The starting design was a 67-residue minibinder against a zeta toxin family protein from Aggregatibacter actinomycetemcomitans. All structures and binding outcomes described here were computed, and none came from an assay.

Target sequence: MAKDIKVNLDDVESIYTKEILKRNLKGNDNPYVIFITGVSGSGKSTLIKELNGNFIKIQADNYRKLYPKINEVKEKIGRNEAYKKTGNYSFEFAKKLRDKSIEKKLNVIFEATFSKIETAQSLIKPFIENGYKVFVVKLPIDIELSFQRNITRYEEKKAQEHTIPRITSREDIEKMAGGMVIH

Starting design: QEKKKIVAFKVKSADNKEDAKKEAERIAKAFGLKPDVEEVIAEILEIAKELNKKSGKTVVVIFSLNQ

Folding the sequences together gives this model.
């Protein structure tokens, strides 16, 4: 599935350049990455939106809308199925943006769930290999609050055009909480 | 690879910016962090407090994977 995923590198460059210019981001001799982790609905995206500083923000879900011909896909198979098909694309996109950020030694704020050890290792390894200080922040777990936030978000985005809303069941939130990786 | 350090703290619903700053200073001392990282951690703690004030579950866990 992830095999043969072709990320549009022009789009990666565009986002990368826009983030650098928008905030005048600078490379650092001692760069860090902070992974903001938590279950779906724990507030990761809201927290990252509020952060300010000399860092690039990498959030895979923001790149789903960049899937080639996304509007045609949404019309053909619906928003929920489009979400599933775009997931692997957005993850590979985020990794390309990570690699460009490492090249310039930018500080990074990276949104992740870290529900699978293999996925966590693939995200972390290049940072360690390139001399980054690596921090993981685990947000509080409140299954019911997270479930309610997921319902609210889904209902809000379902009413909006050009979105790919997420819906996560209570059982899946519980699995995320139980499977989160701590090194 | 360096030994991992685990620092856990509670983000109280009544916490203010000064409390988040004190916790960030404690974390910075434990990990030997530079001021820019300490400042970001303080901001993270403050925002996490606001997001979780209704639930009463305020523990934010911060790990360093390498020193």
């Amino acid at each position: 599935m992830a095999k043969d995923i072709k990320v549009n590198l022009d789009d990666v460059e565009s986002i990368y350049t826009k983030e650098i210019l928008k905030r005048n981001l600078k490379g650092n001799d001692n760069p860090y990455v902070i992974f903001i982790t938590g279950v779906s609905g724990s507030g990761k995206s809201t927290l990252i939106k509020e952060l300010n500083g000399n860092f690039i923000k990498i959030q895979a879900d923001n790149y789903r809308k960049l899937y080639p011909k996304i509007n045609e896909v949404k019309e053909k198979i619906g928003r929920n199925e489009a979400y599933k098909k775009t997931g692997n694309y957005s993850f590979e996109f985020a990794k390309k943006l990570r690699d460009k950020s490492i090249e310039k030694k930018l500080n990074v704020i990276f949104e992740a769930t870290f529900s699978k050890i293999e996925t966590a290792q693939s995200l972390i390894k290049p940072f360690i290999e390139n001399g980054y200080k690596v921090f993981v922040v685990k947000l509080p777990i409140d299954i019911e609050l997270s479930f309610q936030r997921n319902i609210t978000r889904y209902e809000e985005k379902k009413a909006q055009e050009h979105t790919i809303p997420r819906i996560t069941s209570r059982e899946d939130i519980e699995k995320m909480a139980g499977g989160m990786v701590i090194h | 690879q360096e030994k991992k350090k685990i620092v856990a703290f509670k983000v109280k619903s009544a916490d203010n910016k000064e409390d988040a700053k004190k916790e960030a200073e404690r974390i910075a001392k434990a990990f030997g962090l530079k001021p820019d990282v300490e400042e970001v951690i303080a901001e993270i703690l403050e925002i996490a407090k606001e997001l979780n004030k209704k639930s009463g579950k305020t523990v934010v866990v911060i790990f360093s994977l390498n020193q």

The binder's second strand paired with a target strand, through backbone hydrogen bonds from V61, F63 and the adjoining loop residue L65 to target K138, V136 and V134. Alongside it, the second helix laid V37, V40, I44, I47 and L51 across a largely hydrophobic target surface that included Y32, I34, I36, L47 and F55.

## Variant 1: A48G

A48, in the binder's second helix, only grazed target L47 and L139. With glycine there, the variant scored far below the starting design, and no reliable bound arrangement emerged. Glycine's flexibility may have unsettled a helix that supplied much of the interface.

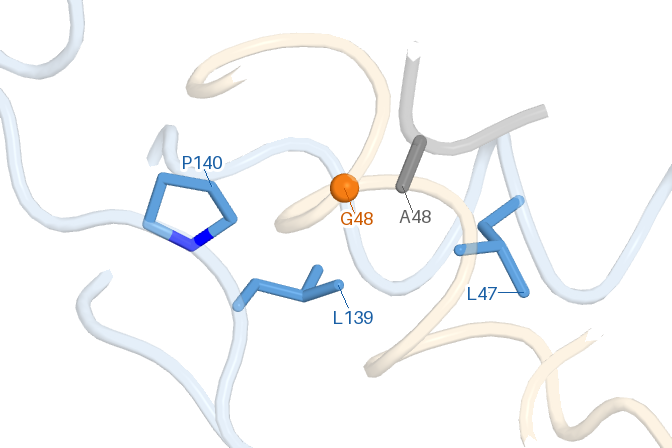
A48G overlaid on the earlier pose, with the old side chain in gray, the new residue in orange and target L47, L139 and P140 in blue. The close-ups each come from a single predicted structure, whose polar contacts are dashed; a bond that most other predictions lack is treated as absent in the text.

## Variant 2: S55H

Histidine replaced S55, which sat late in the second helix and lightly touched target D142 and L145. The modelled interaction became much weaker. H55 packed against D142 and hydrogen bonded to it, but binder K57 lost its contact with that aspartate. The ring may have displaced a more useful, positively charged partner.

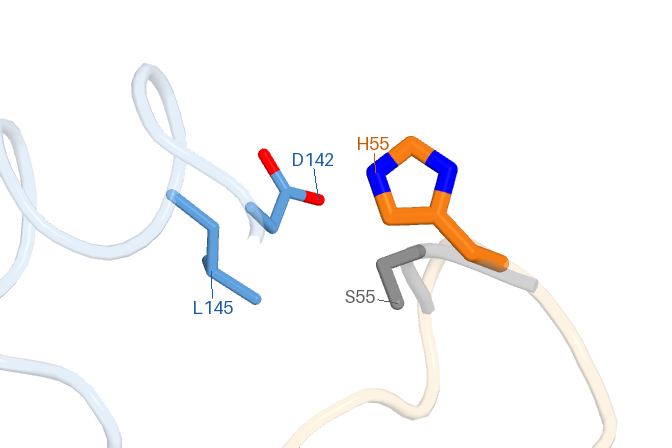
S55H beside target D142 and L145.

## Variant 3: K57M

Binder loop residue K57, which rested against target D142, became methionine. This was a far poorer predicted binder than the starting design and could not be placed with confidence. Methionine has similar reach but no charge, which suggests that attraction to the aspartate mattered.

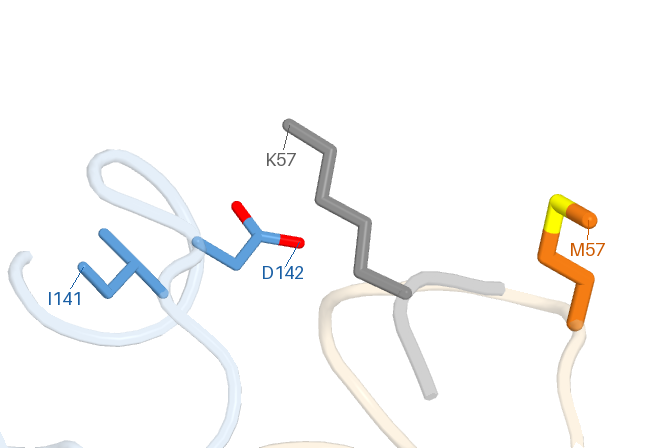
K57M overlaid on the earlier pose, with target I141 and D142.

## Variant 4: I47L and A48F

In the second helix, I47 had contacted target L47, E50 and L51, while A48 skimmed target L47 and L139. Replacing both put the variant far below the starting design, with no dependable pose. Phenylalanine may have been too large for the space at 48, although the leucine could also have contributed.

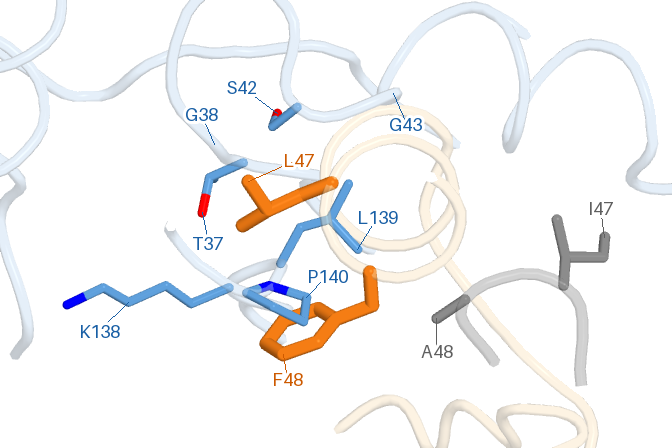
I47L and A48F overlaid on the earlier pose, near target T37, G43, K138, L139 and P140.

## Variant 5: V11K

Lysine replaced V11, a binder loop residue with no consistent target contact. The variant scored above the starting design and became the current lead, so V11K was carried forward. K11 made no lasting contact either. Elsewhere, binder F63 gained packing against target K138, and binder I47 lost it against target L51. These shifts did not clearly explain the gain.

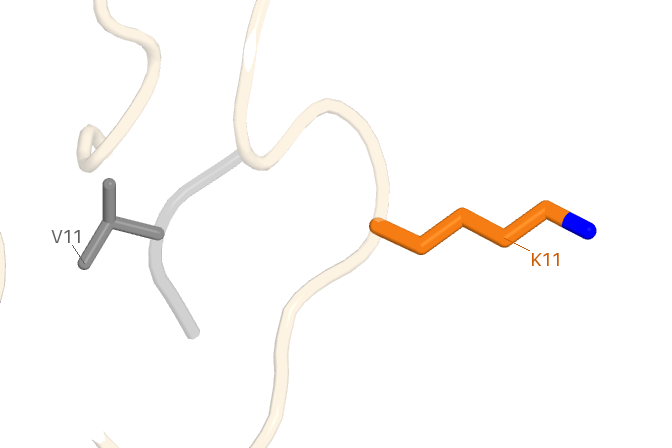
V11K with the old binder overlaid on the new pose and no target residue near enough to draw.

## Variant 6: E43A and Q67L

E43, in the second helix, had leaned on target L51 and hydrogen bonded to the backbone of target N52, while the binder's terminal Q67 brushed target K133. The modelled interaction was weaker than for the current lead. A43 lost the hydrogen bond and most of the packing, and L67 remained peripheral. Shortening E43 was the likelier cause, but it was not tested alone.

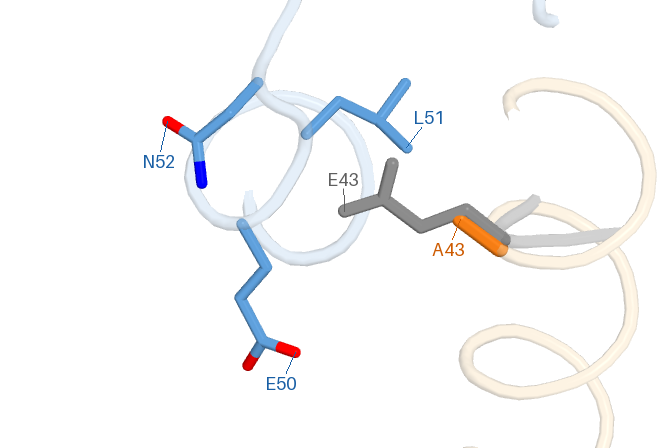
E43A beside target E50, L51 and N52.

## Variant 7: V40I and L65I

Binder V40, in the second helix, had sat against target I34 and F55, and binder L65 against target I124, V134 and V136. Isoleucine at both positions gave a poorer predicted binder than the current lead. Each kept its partners, but hydrogen bonds from binder E43 and S55 to target N52 and D142 disappeared. The altered shapes may have nudged the helix out of position.

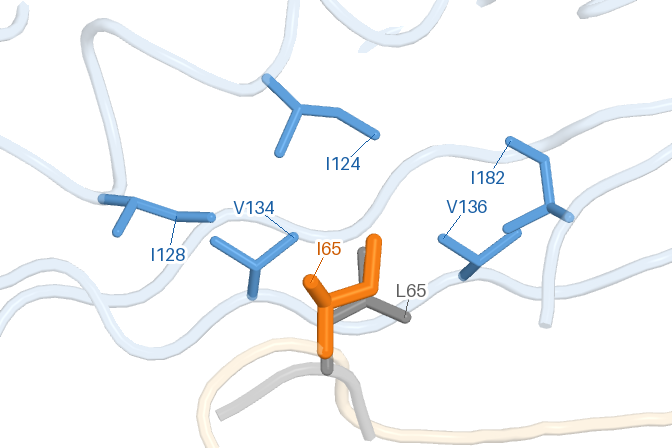
L65I among target I124, I128, V134, V136 and I182.

## Variant 8: V60G and L65V

These replacements shortened V60, which met target P140 from the second strand, and L65, which covered target I124, V134 and V136. The variant scored far below the current lead. G60 formed a backbone hydrogen bond with target K138 but left P140, and V65 reached only V134. Binder S55 and K57 also let go of target D142. Reduced hydrophobic packing and a looser strand could both have contributed.

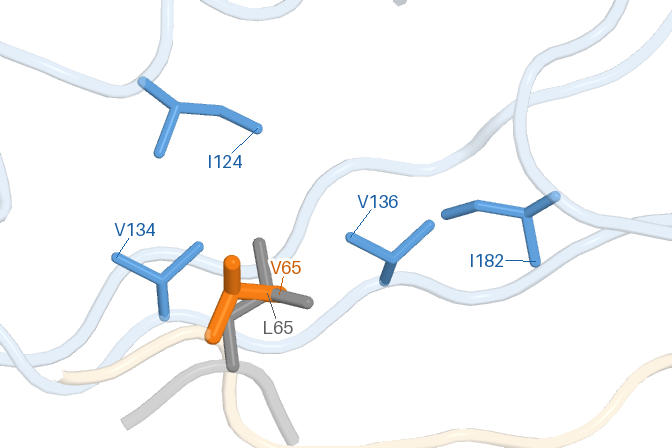
L65V with target I124, V134, V136 and I182.

## Variant 9: S64A

S64, in the second strand, lay against target F135 and was changed to alanine. The modelled interaction weakened sharply relative to the current lead. A64 still touched F135, but the binder shifted: its L33 and V37 left that ring, and new contacts appeared, including a salt bridge from binder E23 to target K138. The serine hydroxyl may have helped set the orientation, though the contacts did not reveal how.

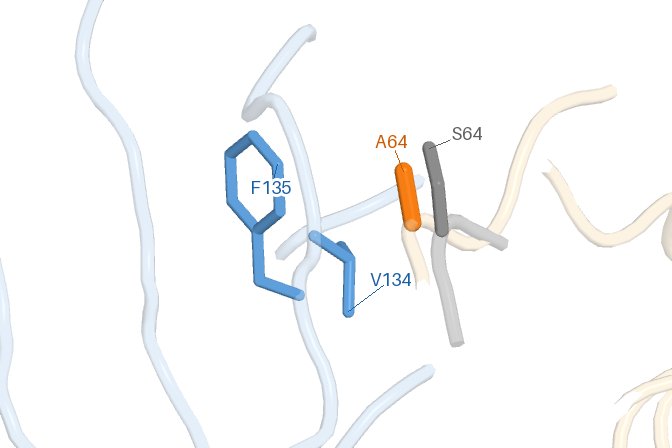
S64A next to target V134 and F135.

## Variant 10: V40Q

Glutamine took the place of V40, the helix residue that contacted target I34 and F55. The result was a much poorer predicted binder than the current lead, with no trustworthy placement on the target. A longer, polar side chain probably suited this hydrophobic patch badly, since burying an amide without hydrogen-bond partners is costly.

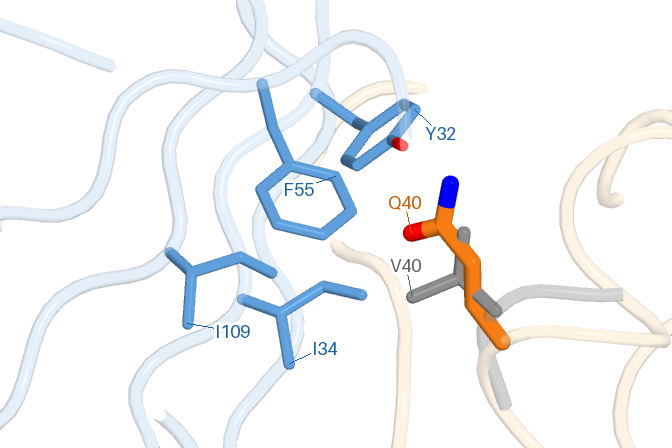
V40Q overlaid on the earlier pose, with target Y32, I34, F55 and I109.

## Variant 11: I62L and F63Q

In the second strand, I62 had contacted target V137, and F63 had spread across target V136, K138 and I182. The double replacement scored below the current lead. L62 made only glancing contact. Q63 kept the backbone pairing and the I182 contact and hydrogen bonded to K138, but no longer packed against V136 or K138. The new polar bond apparently did not make up for the packing lost across both positions.

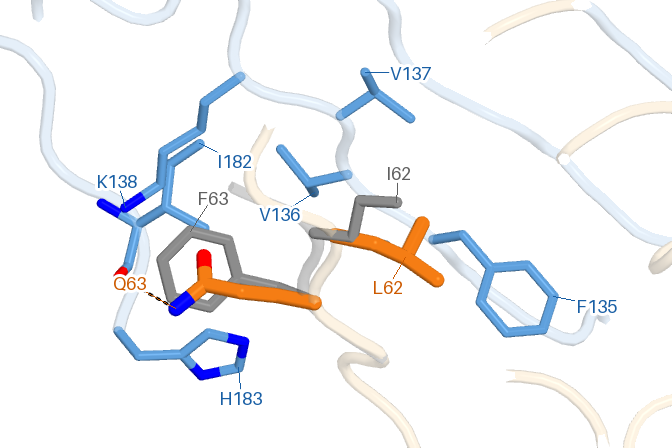
F63Q and I62L along target F135, V136, V137 and K138, with I182 and H183.

## Variant 12: V60A and I62V

Smaller side chains replaced strand residues V60 and I62, which had touched target P140 and V137 respectively. The variant scored about level with the current lead, and neither replacement was kept. Both new residues made only light contact, and binder F63 lost its packing against target K138. Full side-chain bulk at 60 and 62 therefore seemed dispensable.

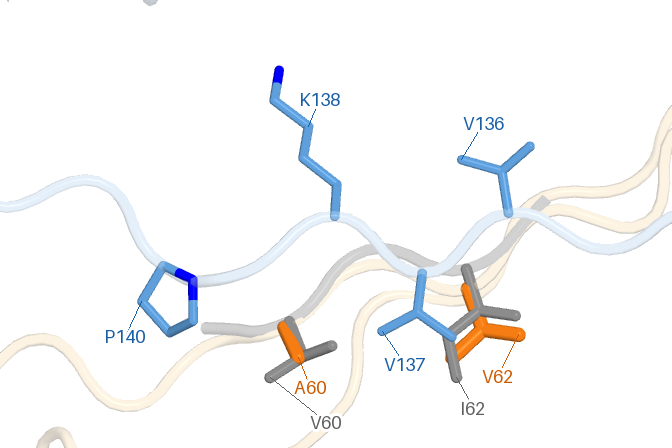
V60A and I62V beside target V136, V137, K138 and P140.

## Variant 13: S55H and N66W

In the current lead, S55 hydrogen bonded to target D142, and N66, in the terminal loop, to the backbone of target Y132 and V134. With both replaced, the modelled interaction was far weaker. H55 touched D142 without a hydrogen bond, and W66 found no stable contact. Binder K57 again lost D142, while binder V60 and F63 lost packing against target P140 and K138. S55H had been damaging alone, so the tryptophan's share was unclear.

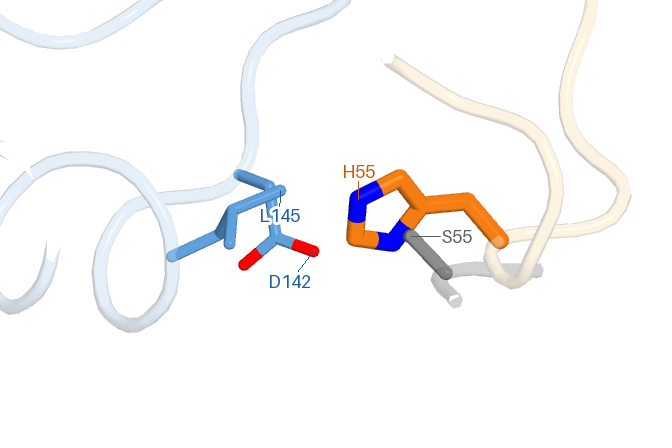
S55H with target D142 and L145.

## Variant 14: I44F and L51F

Phenylalanine replaced two residues of the second helix: I44, nestled among target I34, I36, L47 and L51, and binder L51, which lay against target G43 and L47. The variant fell far below the current lead and yielded no convincing bound structure. One or both rings were probably too bulky for this closely fitted face.

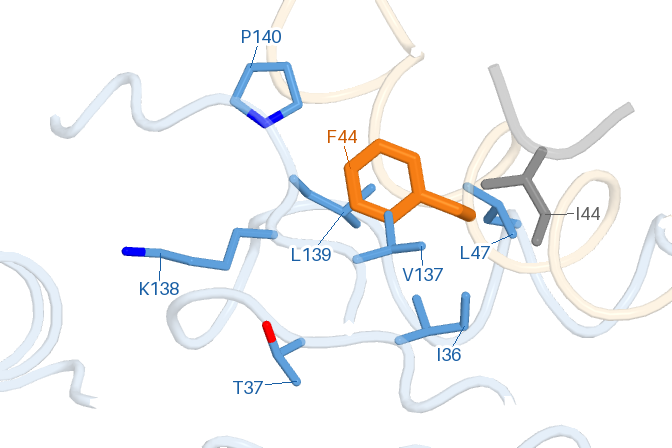
I44F overlaid on the earlier pose, near target I36, L47, V137 and L139.

## Variant 15: F31L and V59I

F31, in the binder's first helix, had grazed target F135, and binder loop residue V59 had skirted target K138, L139 and P140. The pair made a better predicted binder, which became the current lead with both replacements joining V11K. L31 had no persistent target contact, and I59 touched the same neighbours as lightly as valine had. Binder K3 gained a hydrogen bond to the backbone of target H183. The benefit may have been indirect and could not be assigned to either replacement.

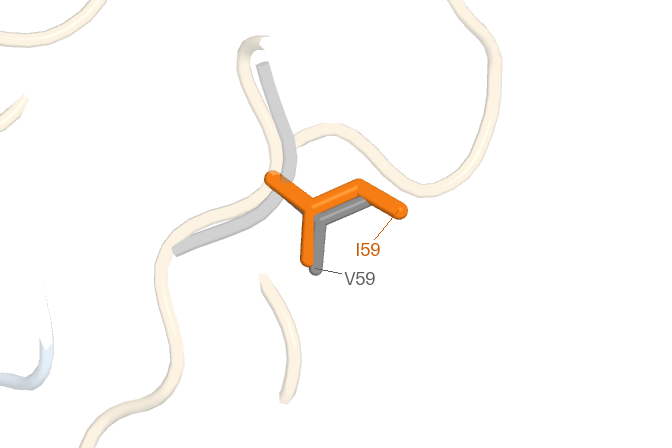
V59I, with no target residue close enough to be shown.

## Variant 16: I62N and S64D

In the second strand, I62 by now only brushed target V136 and V137, while S64 still rested on target F135. Replacing them gave a far weaker modelled interaction than the current lead's. N62 touched target I182, and D64 lost the F135 packing. Binder V60, N62 and D64 made backbone hydrogen bonds with target K138, V136 and V134, the partners of binder 61, 63 and 65 in the current lead. This suggested that the strand had slipped by one residue, perhaps to turn the new polar groups away from a hydrophobic surface.

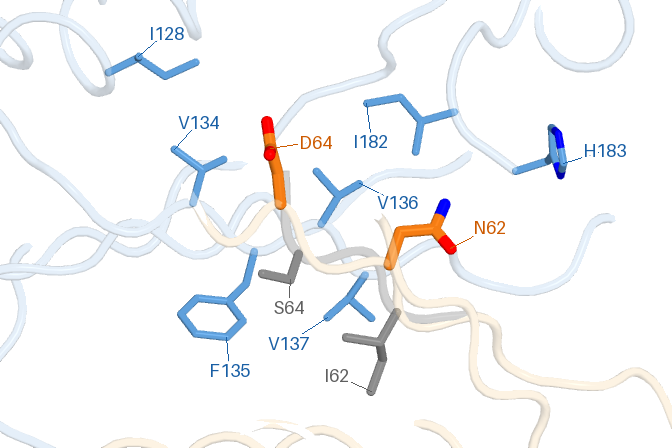
I62N and S64D along target V134, F135, V136 and V137, with I182 nearby.

## The final design and what the target wants

The best design overall was variant 15, carrying V11K, F31L and V59I. It scored far above the starting design, and its interface was predicted with confidence.

Final design: QEKKKIVAFKKKSADNKEDAKKEAERIAKALGLKPDVEEVIAEILEIAKELNKKSGKTIVVIFSLNQ

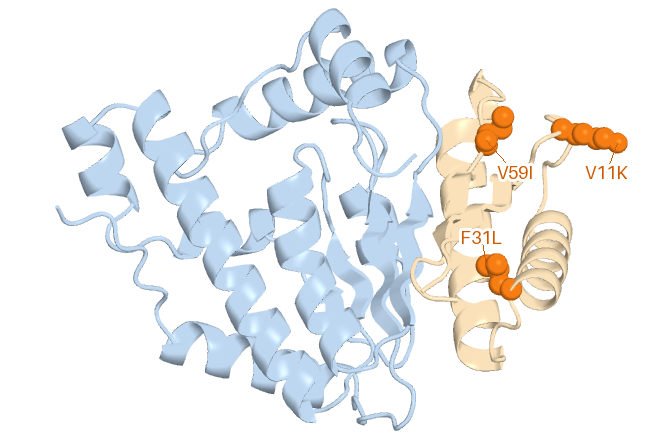
The final complex, with the target in pale blue, the binder in pale orange and the side chains that differ from the start as orange spheres.

The predictions favored a binder that paired with the target's V134 to K138 strand through V61, F63 and L65. The best designs kept an aromatic ring at 63, leucine at 65 to reach target I124, serine at 64 against target F135, and asparagine at 66 to bond with the target backbone. Binder positions 60 and 62 tolerated smaller hydrophobic residues.

On the second helix, the predictions favored closely fitting aliphatic side chains at V40, I44, I47 and L51, with alanine at 48. At the polar edges, they favored binder E43 bonding to the backbone of target N52, and a small S55 and positively charged K57 beside target D142. Several of these preferences rested on paired replacements and were correspondingly less certain.

The predictions argued against glycine at binder 48 or 60, added aromatic bulk on the helix face, a polar residue at 40, histidine at 55, a neutral residue at 57, and new amides or acids in the paired strand. The predicted gains came from replacements with little or no direct target contact, which left the central helix and strand residues intact.